# Mutating a minibinder against a Nocardioides pyridoxamine 5'-phosphate oxidase family protein

The target is a pyridoxamine 5'-phosphate oxidase family protein from Nocardioides, possibly just one domain of it. The site is a valine-rich stretch of strands and adjoining loops, bordered by charged residues.

Target sequence: MSSASSPTDGPHMADVPGRAGPRTLPRARPDPEAEGVPVLRELDRDECERLLRRGTFGRVVLVSPRGPEIVPVNYTVVGAVVVVRTTPDGTLVRYGADRAIAFEVDVVDDAQWQGWSVVARGVGVLVTDPPAGLDRAWLRPWADGDRAVELHLPWTELTGRQVGAAWDGADALWSRRTAR

Starting binder, 68 residues: SKLEEAIKIIEKAIDILFKAHPEAHEKQNEAKEKGDDEASERLRELQKEISLAIIALDGLKNEVKKAL

Modelled complex:
């Protein structure tokens, strides 16, 4: 895995704690141009939901007076709701509450030439005083007197795509190369 | 069993609440259009309550599943 590809790989999740941390594996160099026709598959809703539940870091996409904005956030999923802790006066509250927004998460494994992405869409909901005692591990009591607020995204739409590396689906990828 | 029945009922309730959220949002937009600030605020609160209810029901469902 070379560092020369880092600027174009999108966010590496090495700093995102949690489920399946990012991995890089040494491997024989595949032919990137021959394998540049990835095996793309649209994910169904259950697959999207499972992948969304595995992550802890993603991006809220919203519109401000400056146009589209992307706000990196830590998150958790509860039921059909993406939950993000944020500040009362920040961009997420100002431009995400009561508005149509999107939330995106992805994982890329350059060593295996595979990855996936999921986009959740819905209307942002501001929750200023979430009840104590919810059973989700990340929902913490108000420990320091500062009151963080939550932006909830009960999604109405999940979409996702998976890109397989040639090594995981080499026959499928090679049969598709006739269209190159 | 009643525990298995409870799981099914909770799942149905979550599904209904999930679909009710955008309806509440639409009604909030209608209230805003009419200048009915009080109704708009009640509908904003309802959306918050729906989101929190989905979360609580999911937690309960998971606890019931553990008991099976």
């Amino acid at each position: 895995m070379s560092s020369a590809s880092s600027p174009t790989d999108g966010p590496h999740m090495a700093d995102v704690p949690g489920r399946a941390g990012p991995r890089t594996l040494p491997r024989a160099r595949p032919d990137p141009e021959a394998e540049g026709v990835p095996v793309l598959r649209e994910l169904d809703r259950d697959e999207c939901e499972r992948l969304l539940r595995r992550g802890t870091f993603g991006r809220v996409v919203l519109v401000s007076p400056r146009g589209p904005e992307i706000v990196p956030v830590n998150y958790t999923v509860v039921g059909a709701v993406v939950v993000v802790r944020t500040t009362p006066d920040g961009t997420l509250v100002r431009y995400g509450a009561d508005r149509a927004i999107a939330f995106e998460v992805d994982v890329v494994d350059d060593a295996q030439w595979q990855g996936w992405s999921v986009v959740a869409r819905g209307v942002g909901v501001l929750v200023t005083d979430p009840p104590a005692g919810l059973d989700r591990a990340w929902l913490r009591p108000w420990a320091d007197g500062d009151r963080a607020v939550e932006l909830h995204l009960p999604w109405t739409e999940l979409t996702g795509r998976q890109v397989g590396a040639a090594w995981d689906g080499a026959d499928a990828l090679w049969s598709r190369r006739t269209a190159r | 069993s009643k525990l298995e029945e409870a799981i099914k009922i909770i799942e149905k309730a979550i599904d209904i609440l999930f679909k009710a959220h955008p309806e509440a949002h639409e009604k909030q937009n209608e209230a805003k259009e009419k200048g009915d600030d009080e109704a708009s605020e009640r509908l904003r609160e309802l959306q918050k309550e729906i989101s929190l209810a989905i979360i609580a029901l999911d937690g309960l469902k998971n606890e019931v599943k553990k008991a099976l």

All structures and outcomes here are computed predictions, untested by experiment. Each variant is made from the incumbent, the best design so far, and compared with it.

## Helix 2 and the neighbouring face of helix 1

What happens when helix 2 takes p.Ser51Ala, p.Asp58Glu and p.Gly59Ser?

Predicted binding is reduced, and the variant cannot be placed reliably. In the incumbent, Ser51 hydrogen-bonds to target His152 and Asp58 to the backbone of target Gly79, while Gly59 has no stable contact. Alanine lacks the hydroxyl and glutamate lengthens the reach, so either bond may suffer.

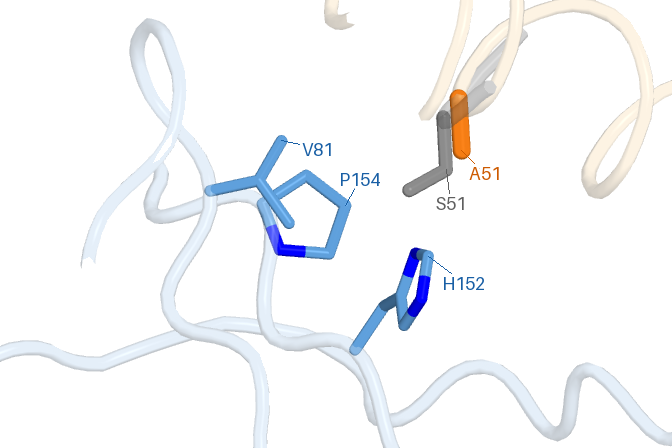
p.Ser51Ala, overlaid on the incumbent's pose near target Val81, His152 and Pro154, with the old side chain gray, the new one orange and target residues blue. Only one of the repeated predictions is pictured each time, with dashes for its possible hydrogen bonds; the discussion ignores those that don't recur across predictions.

How do p.His21Tyr on helix 1 and p.Gln47Glu on helix 2 fare?

The pair underperforms in silico, with an uncertain binding position. His21 rests on target Val123 and Pro154, and Gln47 grazes target Val123 and Val125. A larger ring or an added charge could each sit badly on this nonpolar surface.

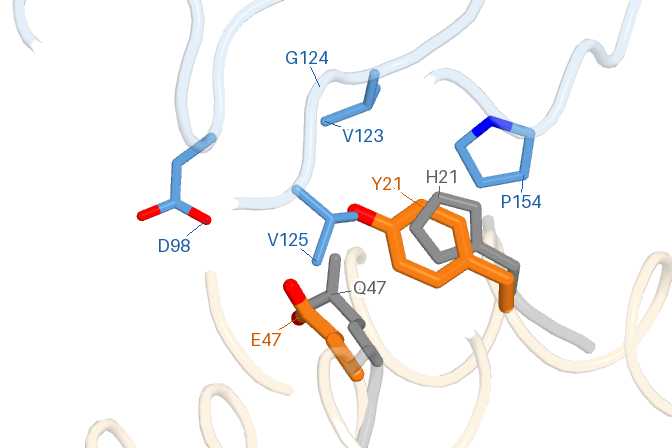
p.His21Tyr and p.Gln47Glu near target Val123, Val125 and Pro154.

What does p.Phe18Gln do on helix 1?

Predicted affinity rises sharply, and this becomes the incumbent. Phe18 lay against target Ala80, Trp155 and Thr156, whereas Gln18 keeps only Ala80. Elsewhere, binder Ile54 reaches Ala80, binder Arg44 packs against its target salt-bridge partner Asp98, and binder Lys32 approaches the like-charged target Arg99. Perhaps shedding the ring lets the helices settle better, though the contacts do not fully explain the gain.

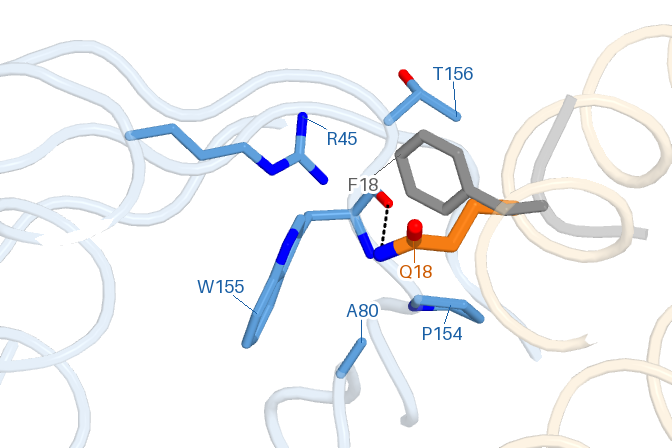
p.Phe18Gln beside target Ala80, Trp155 and Thr156.

What follows from p.His21Asp, p.His25Phe and p.Asp58Ala?

The result is a large predicted loss, without a dependable pose. Aspartate puts charge where His21 meets target Val123 and Pro154. Phenylalanine replaces the polar His25 beside target Asp98 and Val123, and alanine cannot make Asp58's hydrogen bond. Any of these could contribute.

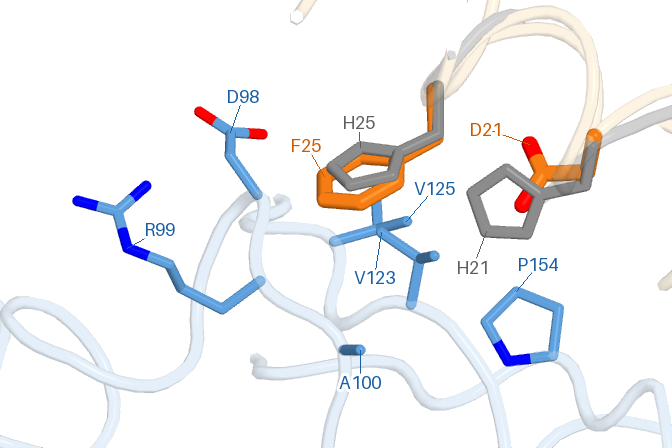
p.His21Asp and p.His25Phe, overlaid on the incumbent's pose near target Asp98, Val123 and Pro154.

## The loop around target Gly79 and the adjoining strands

How does the binder respond to p.Lys19His on helix 1 with p.Asp58Phe on helix 2?

It is a poorer predicted binder. Neither residue at position 19 holds a contact. Phe58 trades the hydrogen bond to target Gly79 for packing against Gly79 and Arg53, while binder Gln18 stops packing against target Ala80.

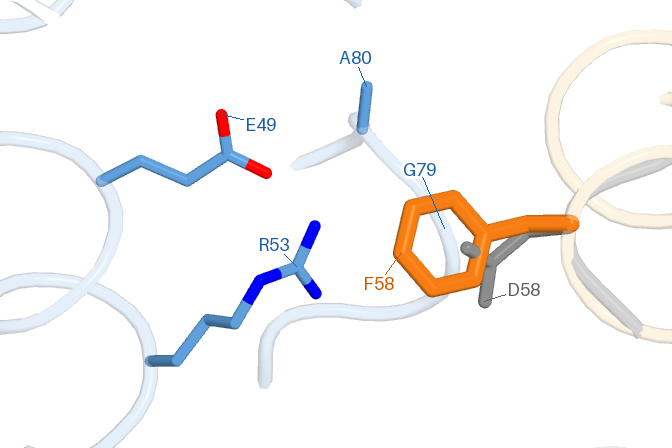
p.Asp58Phe near target Arg53 and Gly79.

What about p.Ser51Leu, p.Ile54Phe and p.Ala56Met, all on helix 2?

Predicted affinity falls steeply, and no trustworthy pose emerges. Leucine removes the hydroxyl that bonds to target His152, and phenylalanine may crowd the spot where Ile54 meets target Ala80 and Val81. Ala56 has no lasting contact to lose.

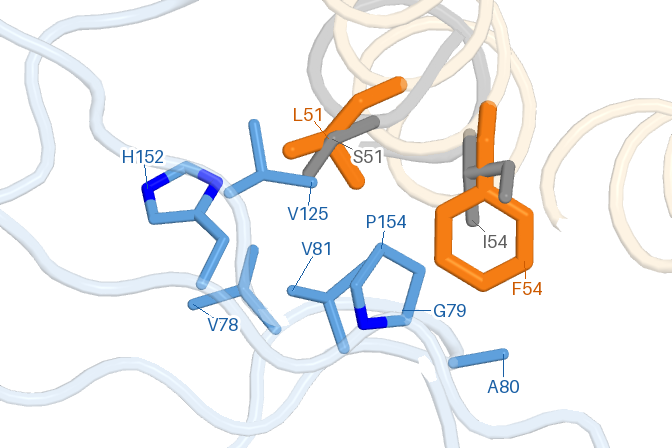
p.Ser51Leu and p.Ile54Phe, overlaid on the incumbent's pose near target Ala80, Val81 and His152.

What does p.Asp58Phe do alone?

Predicted binding is essentially unchanged, so the incumbent stays. The ring again lies against target Arg53 and Gly79, apparently offsetting the lost hydrogen bond and Gln18's lost packing. This suggests that p.Lys19His was the cost in the earlier pair, although its contacts do not show why.

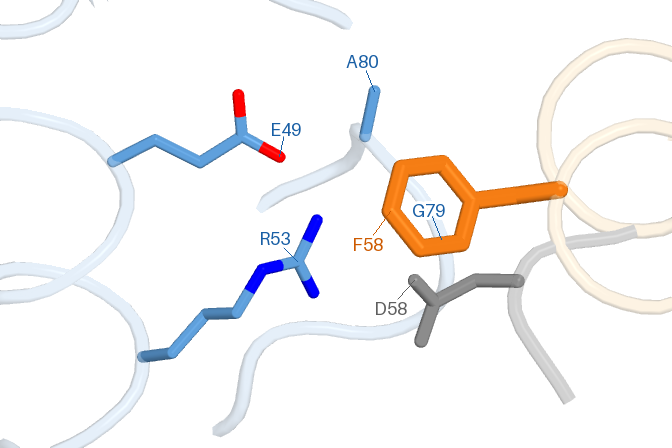
p.Asp58Phe on its own, beside target Arg53 and Gly79.

## The valine-rich strands and their edges

How do p.His21Val and p.Gln47Met compare with the incumbent?

They outperform it in silico and are carried forward. Val21 keeps the contacts with target Val123 and Pro154, and Met47 rests on target Val125, which glutamine only brushed. Nonpolar side chains plausibly suit this patch, though neither mutation is isolated. Binder Gln18 now hydrogen-bonds to the backbone of target Ala80, and binder Gln28 to target Asp98, while Asp58 loses its bond to target Gly79.

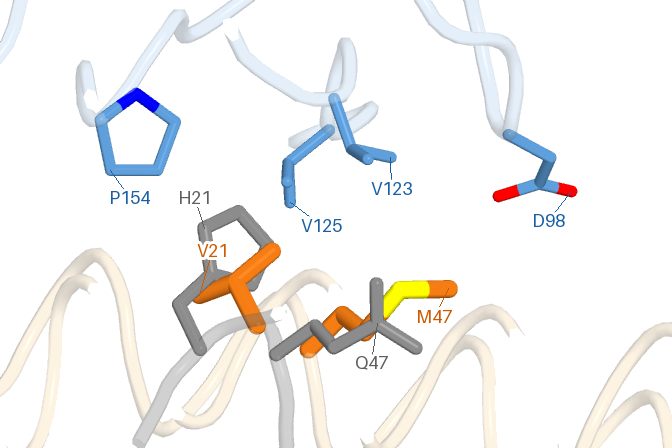
p.His21Val and p.Gln47Met near target Val123, Val125 and Pro154.

What comes of p.Asp15Val on helix 1 together with p.Asp58Phe?

Predicted binding is improved, and both join the incumbent. Position 15 has no persistent contact before or after. Phe58 adds target Arg53 to the Gly79 contact, although binder Gln18 and Arg44 lose some packing. With Asp58's hydrogen bond already gone, the swap may now cost less, but Val15 could also contribute indirectly.

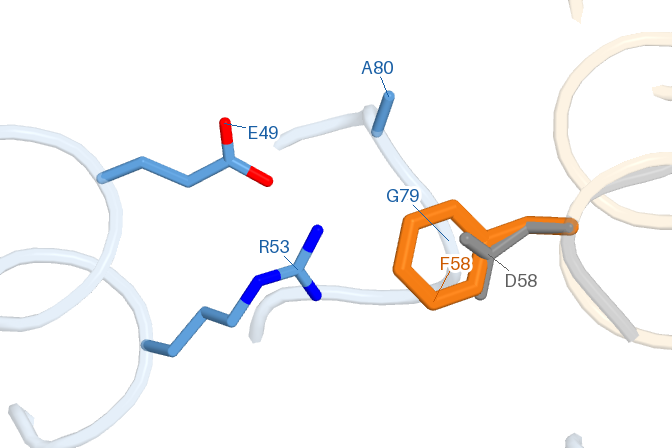
p.Asp58Phe near target Glu49, Arg53 and Gly79.

What is the effect of p.Ser51Leu by itself?

It makes a far poorer predicted binder. Leucine touches target Val81, Val125, His152 and Pro154, but cannot hydrogen-bond to His152. Binder Val21 also loses target Val123, Lys48 loses target Val127, and Gln28 loses its bond to target Asp98. The extra packing seems not to repay the missing hydroxyl, and the bulk may displace neighbours.

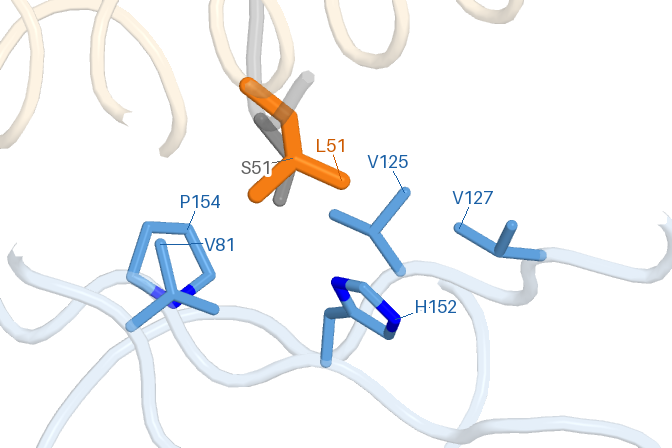
p.Ser51Leu among target Val81, Val125, His152 and Pro154.

Where do p.Lys19Tyr and p.Met47Trp lead?

They bring a large predicted loss and leave the pose unresolved. Lys19 only skims target Thr156, while Met47 lies on target Val125. A rigid indole may not fit where flexible methionine does, but the tyrosine could also be responsible.

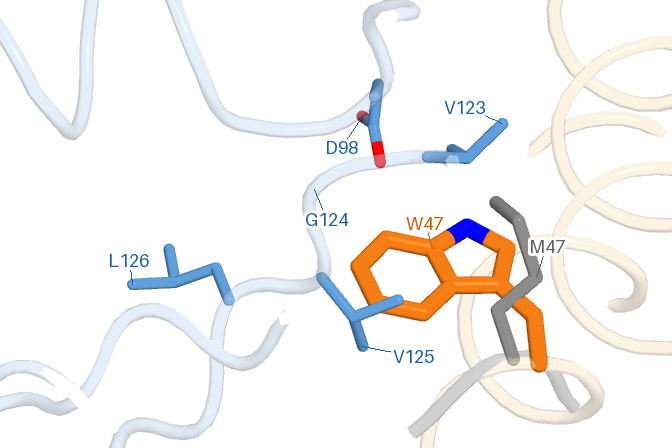
p.Met47Trp, overlaid on the incumbent's pose near target Val123 and Val125.

## Helix 1 along target Asp98, Ala80 and Thr156

What do p.Lys2Leu, p.Lys19His and p.His25Asn do together?

They give a predicted gain and form the new incumbent. Asn25 keeps His25's contact with target Val123 and hydrogen-bonds to the backbone of target Asp98, where histidine merely packed. His19 now rests on target Thr156, binder Pro22 reaches Val123, and position 2 stays out of steady contact. The short amide is a plausible contributor, but credit cannot be divided, and His19 appeared unhelpful in an earlier background.

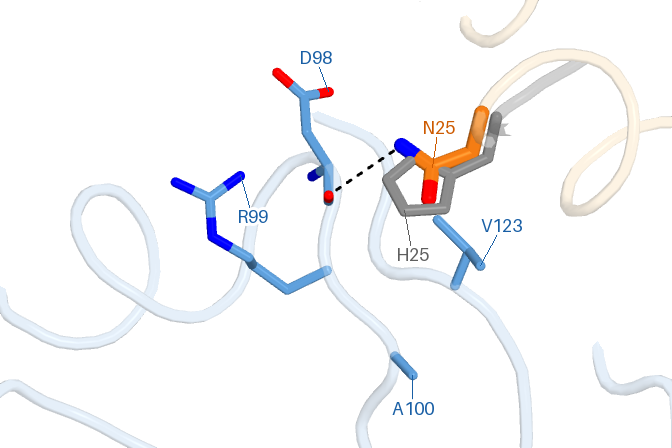
p.His25Asn beside target Asp98 and Val123.

How does the design take p.Gln18Asp with p.Phe58Leu?

Predicted binding is greatly reduced, with no reliable placement. Gln18 hydrogen-bonds to the backbone at target Ala80 and Trp155. Aspartate is shorter and lacks the amide donor, so it probably cannot reproduce this. Leucine also gives up the flat ring that lies against target Arg53 and Gly79.

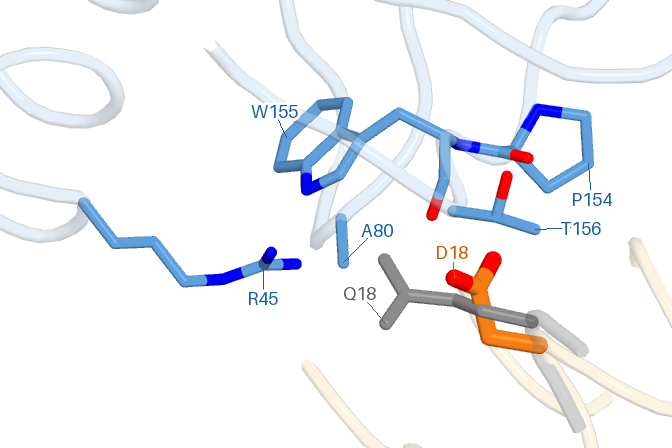
p.Gln18Asp, overlaid on the incumbent's pose near target Ala80 and Trp155.

## Helix 2 across target Val127, His152 and Val78

What results from p.Lys48Arg and p.Ser51Ile?

Predicted affinity falls. Lys48 lay along target Val127, whereas arginine only brushes target Val125 and Leu126. Ile51 contacts target Val125, His152 and Pro154 without a hydrogen bond, and binder Ile55 slips off target Val81. Losing the hydroxyl is a feature shared with the alanine and leucine variants, though arginine may add to the cost.

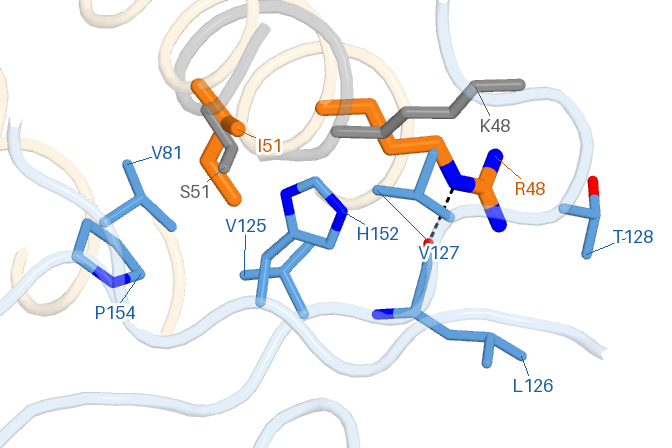
p.Ser51Ile and p.Lys48Arg near target Val125, Val127 and His152.

How do p.Lys48Phe, p.Ile55Met and p.Phe58Gln perform?

They underperform badly in silico, and the pose is uncertain. The mutations replace Lys48 on target Val127, the branched Ile55 on target Val78 and Val81, and the Phe58 ring on target Arg53 and Gly79. Disturbing so much of helix 2's packing may unseat it, but no single cause can be identified.

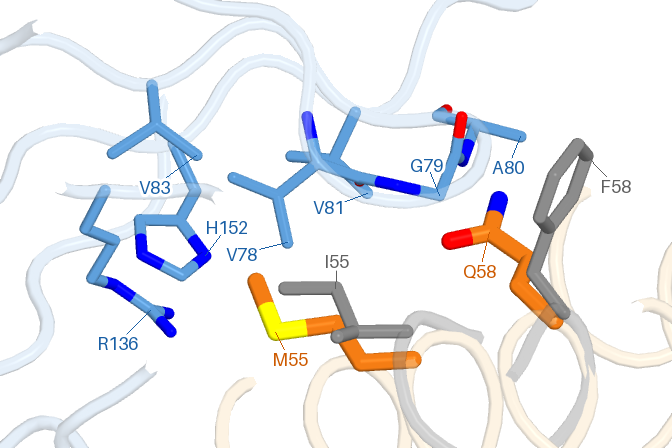
p.Ile55Met and p.Phe58Gln, overlaid on the incumbent's pose near target Val78, Gly79 and Val81.

## The whole interface

The best design carries p.Lys2Leu, p.Asp15Val, p.Phe18Gln, p.Lys19His, p.His21Val, p.His25Asn, p.Gln47Met and p.Asp58Phe. It is a far better predicted binder than the start, with a confidently modelled interface.

Final sequence: SLLEEAIKIIEKAIVILQHAVPEANEKQNEAKEKGDDEASERLRELMKEISLAIIALFGLKNEVKKAL

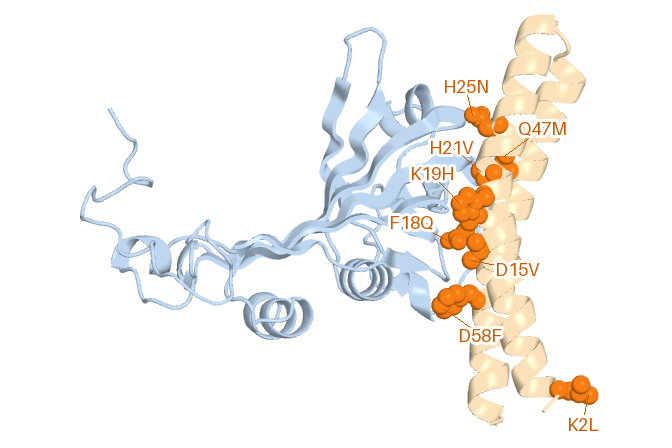
The final complex, with the target pale blue, the binder pale orange and side chains that differ from the start as orange spheres.

What does this target want from a binder?

The predictions favor moderately sized nonpolar side chains over the target's valines: binder Val21 and Pro22 at Val123, Met47 at Val125, and Ile54 and Ile55 around Val81, with the stem of Lys48 along Val127. Phe58 can cover target Gly79 and Arg53, though its benefit depends on context.

Around that packing, they favor well-placed polar groups: binder Gln18 at the backbone of target Ala80 and Trp155, Ser51 at target His152, and Asn25, Gln28 and Arg44 at target Asp98. The clearest evidence, from single mutations, is for glutamine over phenylalanine at 18 and serine over leucine at 51.

They disfavor replacing the hydroxyl at 51 with a nonpolar group. More tentatively, since these mutations came in combinations, they disfavor acidic residues at 18, 21 and 47, and large aromatic rings at 21, 25, 47, 48 and 54.